The target was the Hpt domain-containing protein from Brevundimonas.

Target sequence: MSGIPEALRARFVERCRADLETLEGRPDQGVLHRLAHGLSGAGGTFGHPEISGAAGRIDDVLADGGEPEPGDLDALADALRAVIRSAG

Starting binder: DEDEEEEEEEEEEELAEWAEFFLRNWGNFAERAKRSKNSLSREARLAEFAWVAEVFEETKRHLRSAFGAESARARELIARLDRVIREIADIAFA

This is the structural model for those sequences.
């Protein structure tokens, strides 16, 4: 989105850095659920539907008491890495 | 001068368009949060709310700065932002 204020974009990038570190640390399901829940809202807002998509699927499964798909975890991590690389 | 005014109006329209997108996305998030609230701890919900609230405050600050504190457009958008964040808060504090 061309209208996103720079300070907000920077705040989102910092969240992505922190969340990727958390995700790579193999968090318990409670920590993972909060991470996925937050990114499901933030990703799309900041123009990254791939983040919201993967995070939303993880959030939905955890809300139902299930186990996240490994492919969704990988997709989320890859999407976070892409944001961080693009932020330079 | 006329060219400078056109650029400012374009920038304001881009910000307003993004604010509408922002409102839509966080409104959708509020609906998702209703599904997740019983599965997330209260501590997790409140921590996420704190981050979202800071984003909303930053957004309101930018709207006031870009449109001016007395702008009817900024006031209207801010009122809608306040309504969305209140809905998110109600879910988080439930």
């Amino acid at each position: 989105m061309s209208g996103i204020p720079e300070a907000l974009r920077a705040r989102f990038v910092e969240r992505c850095r922190a969340d990727l570190e958390t995700l790579e640390g193999r968090p318990d399901q409670g920590v993972l659920h909060r991470l996925a829940h937050g990114l499901s809202g933030a990703g799309g807002t900041f123009g990254h539907p791939e983040i919201s998509g993967a995070a939303g699927r993880i959030d939905d499964v955890l809300a139902d008491g299930g186990e996240p798909e490994p492919g969704d975890l990988d997709a989320l991590a890859d999407a976070l890495r892409a944001v961080i690389r693009s932020a330079g | 001068d006329e060219d400078e005014e056109e650029e400012e109006e374009e920038e304001e329209e881009e910000l307003a368009e993004w604010a509408e997108f922002f409102l839509r996305n966080w409104g959708n998030f509020a609906e998702r949060a209703k599904r997740s609230k019983n599965s997330l701890s209260r501590e997790a919900r409140l921590a996420e709310f704190a981050w979202v609230a800071e984003v909303f405050e930053e957004t309101k600050r930018h709207l006031r700065s870009a449109f001016g504190a007395e702008s009817a457009r900024a006031r209207e958008l801010i009122a809608r932002l306040d309504r969305v964040i209140r809905e998110i808060a109600d879910i988080a504090f439930a």

All structures and effects described here were computed by a prediction model rather than measured, and real binding may differ.

Step 1 made the binder swaps F21Y+E48R+E54D. F21 had rested on target G44 and T45, E48 had formed salt bridges with target R15 and R34, and E54 with target R11. Predicted affinity decreased sharply, and the starting design remained the incumbent. No reliable pose emerged. Placing an arginine between target arginines was the likeliest cause, though the swaps were not separated.

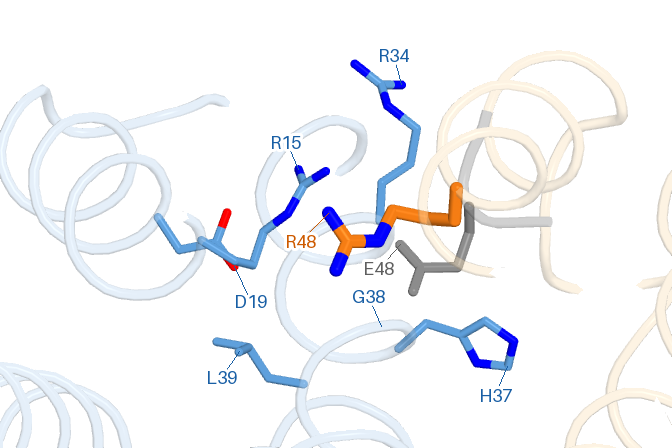
E48R near target R15 and R34, with the old side chain gray, the new one orange and target residues blue. Here and below, any dashes link polar atoms that lie close in one sampled model; a bond that most other predictions lack is treated as absent in the text.

Step 2 tried A33S+S36V+A44S. In the binder's first helix, A33 had grazed target H37 and S36 had hydrogen-bonded to target D59; in the second, A44 had leaned on target R34. Predicted binding was improved, and this became the incumbent. S33 hydrogen-bonded to target H37, V36 nestled against target H33, H37 and A63, and S44 kept the old contact. A closer fit around the histidines probably helped, but no single swap could be credited.

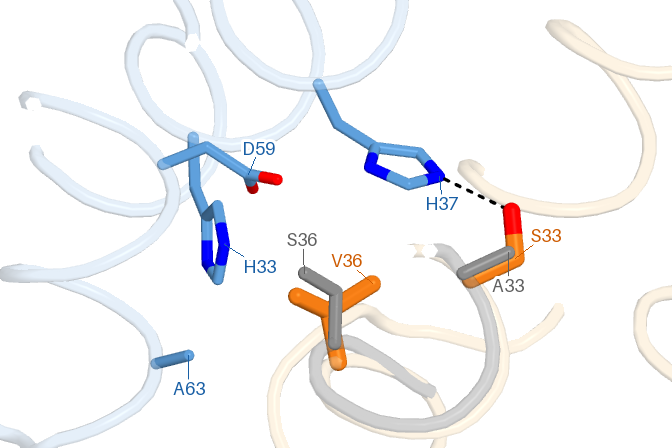
S36V and A33S with target H33, H37, D59 and A63.

Step 3 was L40Q+S44E. The binder's loop residue L40 had covered target H33, R34 and H37, while S44 had touched that same arginine. Predicted affinity was lower. Q40 reached only target R34, and E44 found no lasting partner despite its complementary charge. The loss of nonpolar cover over the histidines may have been the cost.

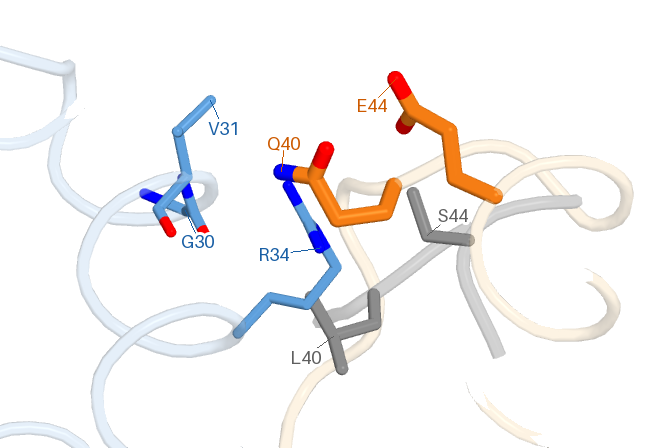
L40Q and S44E near target G30, V31 and R34, with the old binder overlaid on the new pose.

Step 4 introduced E14A+N25W in the first helix. E14 had lacked a stable contact, and N25 had lain against target G44 and T45. Predicted affinity increased, so both swaps were kept. W25 retained those contacts, reached target S52 and hydrogen-bonded to the backbone of target G44, while A14 only brushed target S2 and G3. Binder W18 also gained a bond to the backbone of target T45. Glycine leaves room for a broad ring, which made W25 the more plausible contributor.

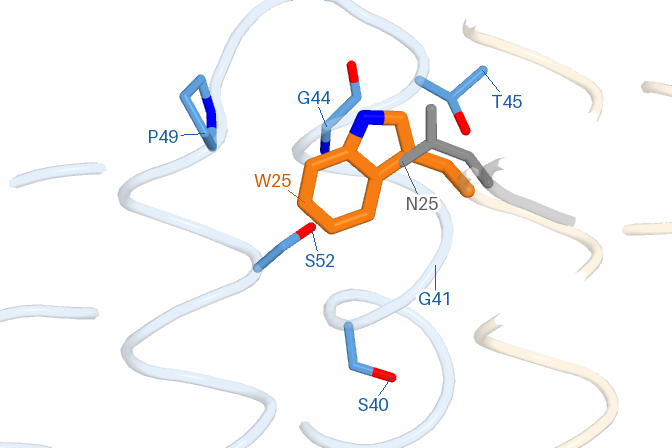
N25W with target G44, T45, P49 and S52.

Step 5 tested W51L in the second helix, where the tryptophan had sat against target R11, R15 and A42. The swap was predicted to be very harmful. The complex could not be placed with confidence. Leucine presumably could not replace the wide aromatic face that arginine side chains tend to lie along.

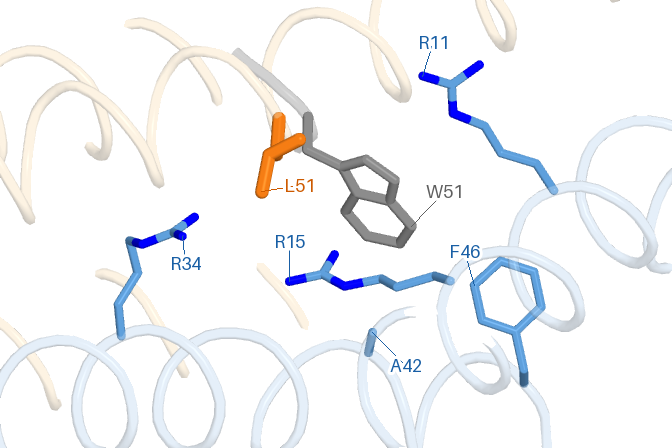
W51L with target R11, R15 and A42.

Step 6 combined L15Q+V36D. L15 had touched target P5, and V36 target H33 and H37. Predicted binding was reduced. Q15 shifted to the backbone of target G3, and D36 hydrogen-bonded to both histidines but sat close to target D59. Charge repulsion or the lost proline contact may have outweighed the new bonds.

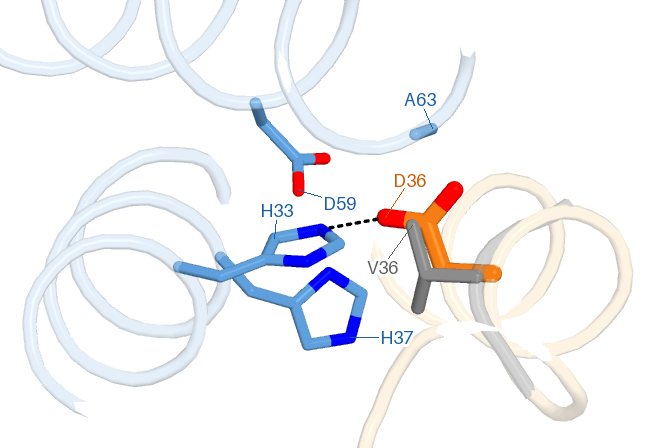
V36D with target H33, H37 and D59.

Step 7 made W18Y+A47Q. W18 had spread over target M1, G3, I4, P5 and L8 and bonded to the backbone of target T45; A47 had skimmed target R34. Predicted affinity decreased. Y18 kept the bond but lost target M1 and L8, while Q47 hydrogen-bonded to target R34. The smaller ring probably covered this nonpolar patch less well.

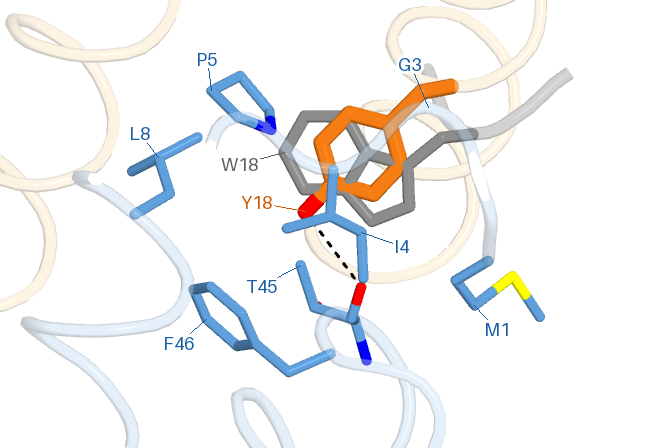
W18Y with target M1, I4, P5, L8 and T45.

Step 8 was L15K alone, replacing the leucine that rested on target P5. Predicted affinity was much lower. K15 held no stable contact, and binder W18 lost target M1. This suggested that the leucine helped seat the target's N-terminal segment, a job poorly suited to a flexible, charged side chain.

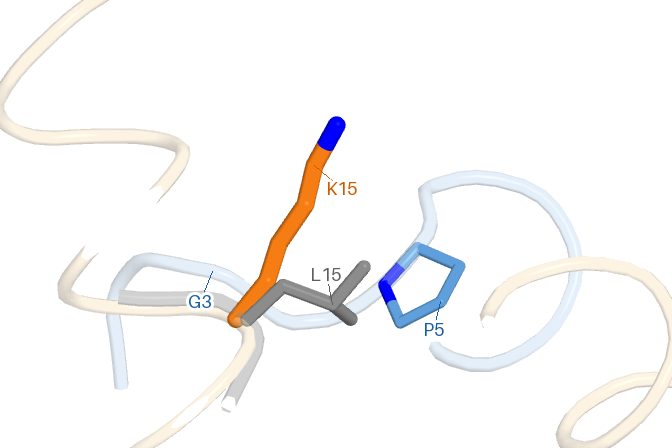
L15K with target G3 and P5.

Step 9 paired W51D+H62W in the second helix. W51 had contacted target R11, R15 and A42, and H62 target P5. Predicted binding was greatly reduced. D51 traded those contacts for a salt bridge with target R34, while W62 stayed on the proline. Together with step 5, this implied that neither a smaller nonpolar group nor a complementary charge could stand in for binder W51.

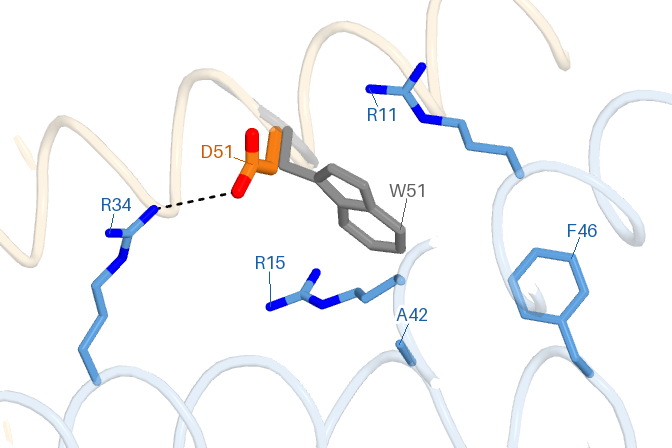
W51D with target R11, R15, R34 and A42.

Step 10 tried F22Y+F29H. F22 had met target T45, and F29 had lain over target H37 and G41. The pair was predicted to be strongly harmful. Both rings kept their partners, and H29 added a hydrogen bond to target H37, so the contacts did not explain the loss. Burying more polar rings may have carried a penalty.

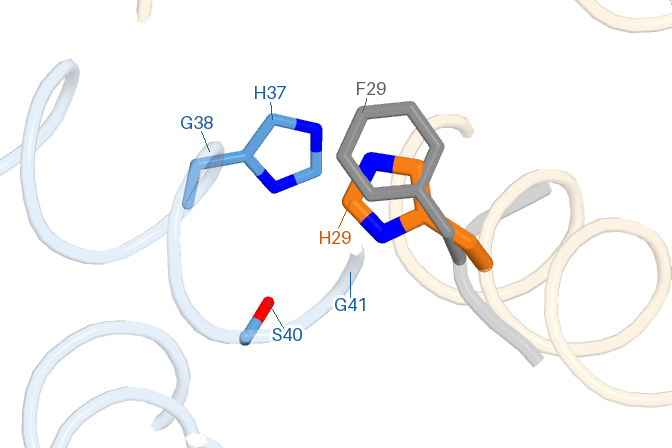
F29H with target H37 and G41.

Step 11 applied L15F+E54D, where L15 had touched target P5 and E54 had only just reached target R11. Predicted affinity was lower than the incumbent's. F15 remained on the proline and D54 formed a salt bridge with target R11, but binder W51 lost its contact with that arginine. Either this shift or the bulk of F15 could have been responsible.

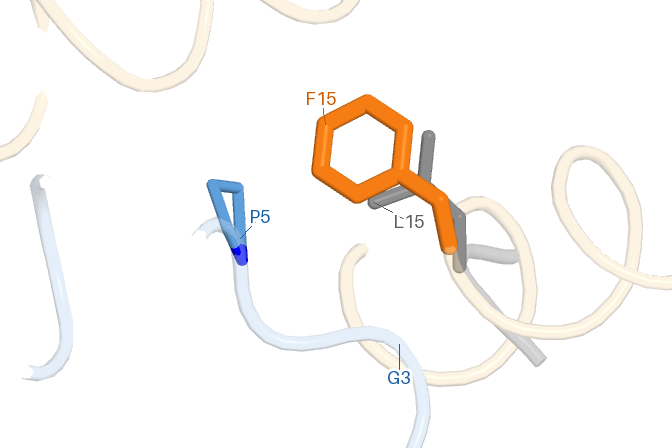
L15F with target G3 and P5.

Step 12 tested W26Q in the first helix. The tryptophan had covered target G41, A42 and T45, hydrogen-bonding to the threonine. Predicted affinity was higher, and the variant became the incumbent. Q26 kept only the hydrogen bond. Elsewhere, binder V55 reached target F46 and binder S39 reached target A63, although other contacts lapsed, including the bond from binder W25 to target G44. A slimmer side chain may have let the helices settle better.

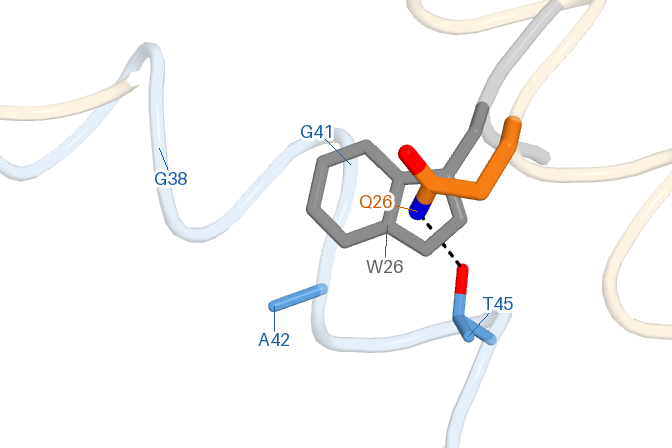
W26Q with target G41, A42 and T45.

Step 13 was H62T+L81I. H62 had touched target P5, while L81, in the third helix, had no regular partner on the target. Predicted affinity decreased. T62 still met the proline and I81 stayed out of the interface, but binder R32 lost target H37, and binder V36 and S39 lost target A63. Altered packing within the binder was one possible cause.

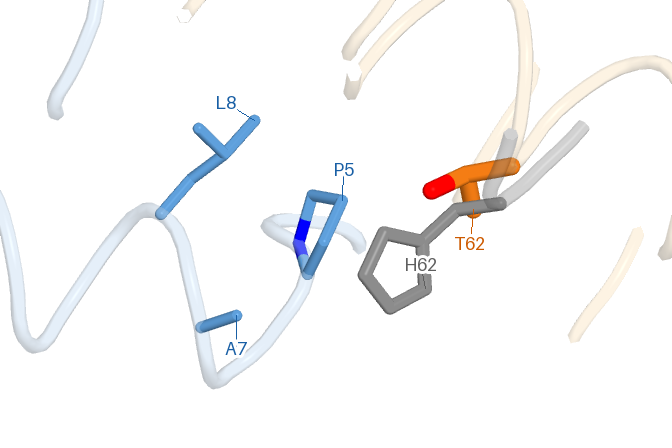
H62T with target P5, A7 and L8.

Step 14 made R42L, at a second-helix position with no persistent target contact. Predicted binding was severely reduced. L42 made none either, yet binder R32 lost target H37 and its bond to the backbone of target G56. The effect appeared indirect, perhaps reflecting a role for the arginine in shaping the nearby binder loop.

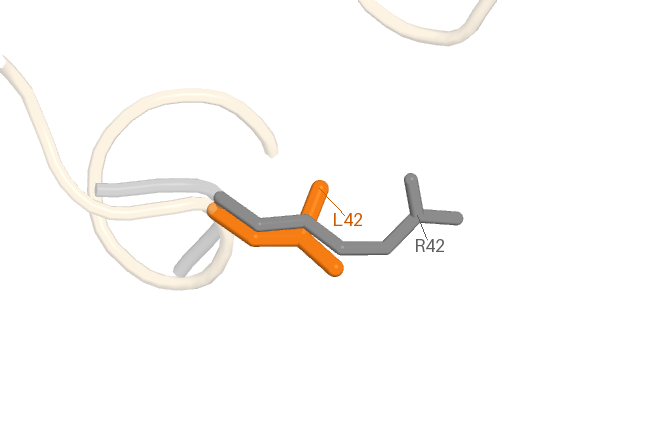
R42L, with no target residue near enough to be drawn.

Step 15 tried F21H, changing the ring that lay against target M1, G44 and T45. The swap was predicted to be harmless but offered no clear gain, so the incumbent stayed. H21 hydrogen-bonded to the backbone of target G44 and T45 and still touched target M1. The new bonds seemed to offset the loss of nonpolar contact.

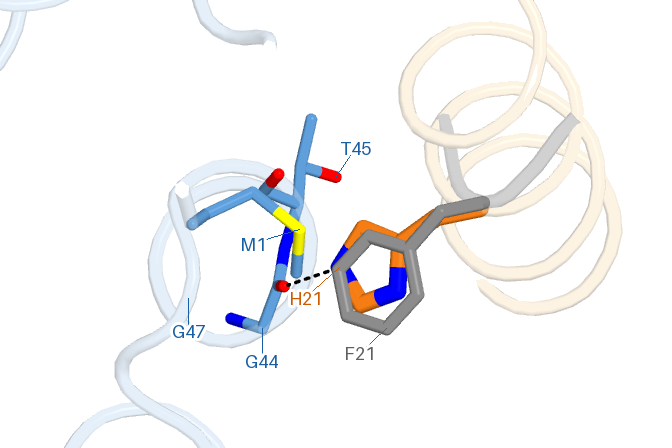
F21H with target M1, G44 and T45.

Step 16 combined F29A+F49L+E54D. F29 had covered target H37 and G41, F49 had made no lasting target contact, and E54 had paired with target R11. Predicted affinity decreased steeply. D54 kept the salt bridge and L49 remained out of contact, but A29 lost both partners, and binder R32 slipped off target H37 and G56. The gap left by F29 was a likely cause, though F49L might also have disturbed the fold.

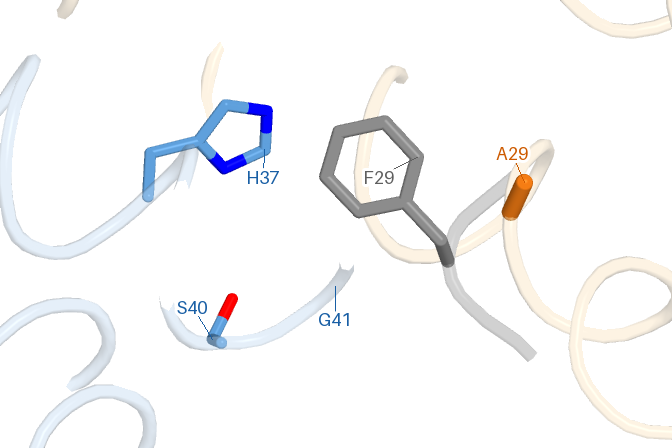
F29A with target H37, S40 and G41.

Step 17 joined F21H+H62T. F21 had contacted target M1, G44 and T45, and H62 target P5. Predicted binding was essentially unchanged, and neither swap was kept. H21 again bonded to the target backbone, and T62 stayed on the proline. The tolerance of H62T here pointed toward L81I as the trouble in step 13.

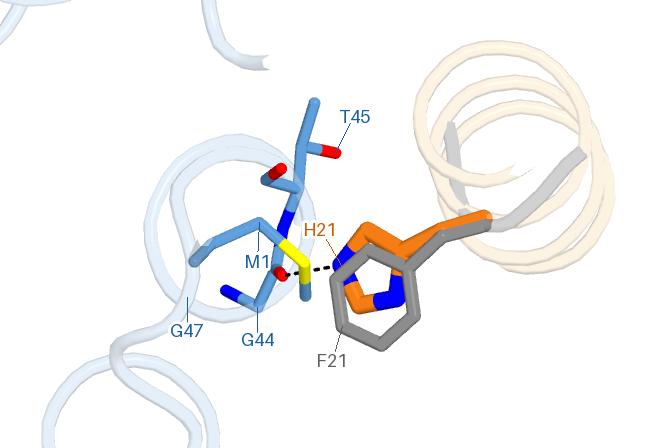
F21H beside target M1, G44, T45 and G47.

Step 18 was F21H+E54D, altering the same ring along with the glutamate that bridged to target R11. Predicted affinity was about level, and the incumbent stood. H21 repeated its backbone bonds, while the shorter D54 scarcely reached the arginine. That salt bridge looked dispensable, which suggested that E54D had not driven the earlier losses.

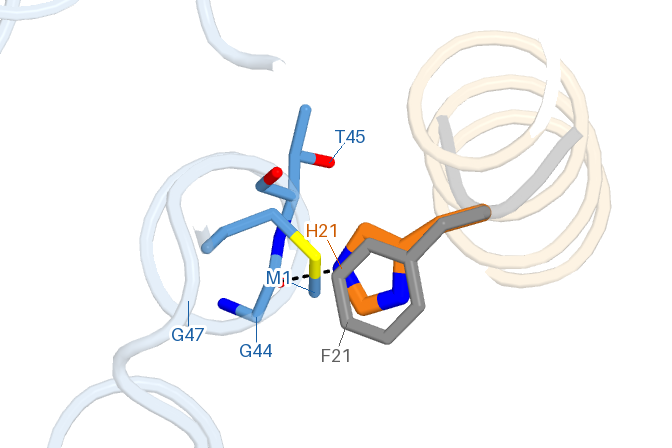
F21H near target M1, G44 and T45.

Step 19 introduced E8R+R42L+A47Q. Binder E8 and R42 had made no sustained target contact, and A47 had grazed target R34. Predicted affinity was far lower. The new side chains engaged the target no more than the old, but binder W18 lost its bond to target T45 and binder R32 lost target H37. R42L, already damaging alone, was the leading suspect.

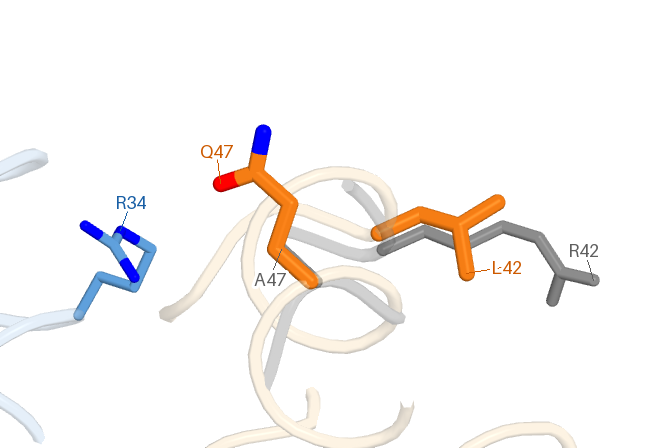
A47Q and R42L with target R34.

The best design was the incumbent from step 12, carrying E14A+N25W+W26Q+A33S+S36V+A44S. Its predicted affinity was far higher than the starting binder's, and its interface was modelled with confidence.

Final binder: DEDEEEEEEEEEEALAEWAEFFLRWQGNFAERSKRVKNSLSRESRLAEFAWVAEVFEETKRHLRSAFGAESARARELIARLDRVIREIADIAFA

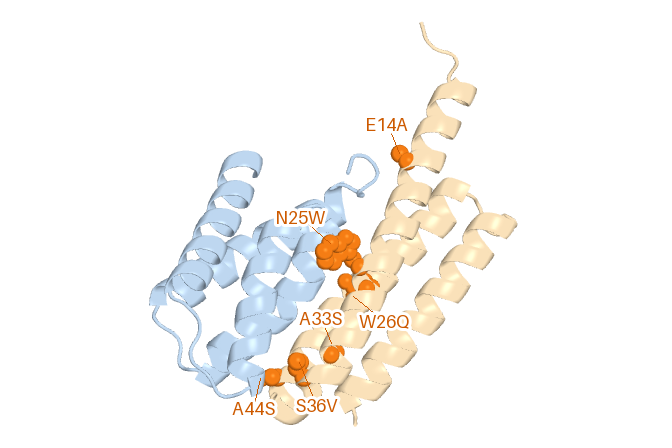
The final complex, with the target pale blue, the binder pale orange and side chains changed from the start as orange spheres.

Overall, the predictions favored nonpolar and aromatic cover from the binder's first helix: L15 and W18 on the target's N-terminal segment, F22 and W25 around target T45, and F29 over target H37 and G41. Binder position 26 did better with glutamine than tryptophan, and position 21 accepted phenylalanine or histidine. Near the target's histidines, the preferred binder combination was a small hydrogen-bonding S33 with nonpolar V36 and L40. Complementary charges flanked these contacts, with binder R32 and R35 facing the target's acidic D59 and D60 patch, and binder E48 bridging target R15 and R34. Beside it, binder position 51 favored tryptophan against target R11 and R15.

The predictions argued against shrinking binder W51, putting lysine at position 15 or replacing R42 with leucine, even though R42 held no steady contact. Less directly, combined swaps warned against smaller side chains at binder positions 18 and 29, an acid beside target D59 and a base between target R15 and R34. Extra hydrogen bonds or salt bridges generally did not raise predicted affinity when they came at the expense of nonpolar contact.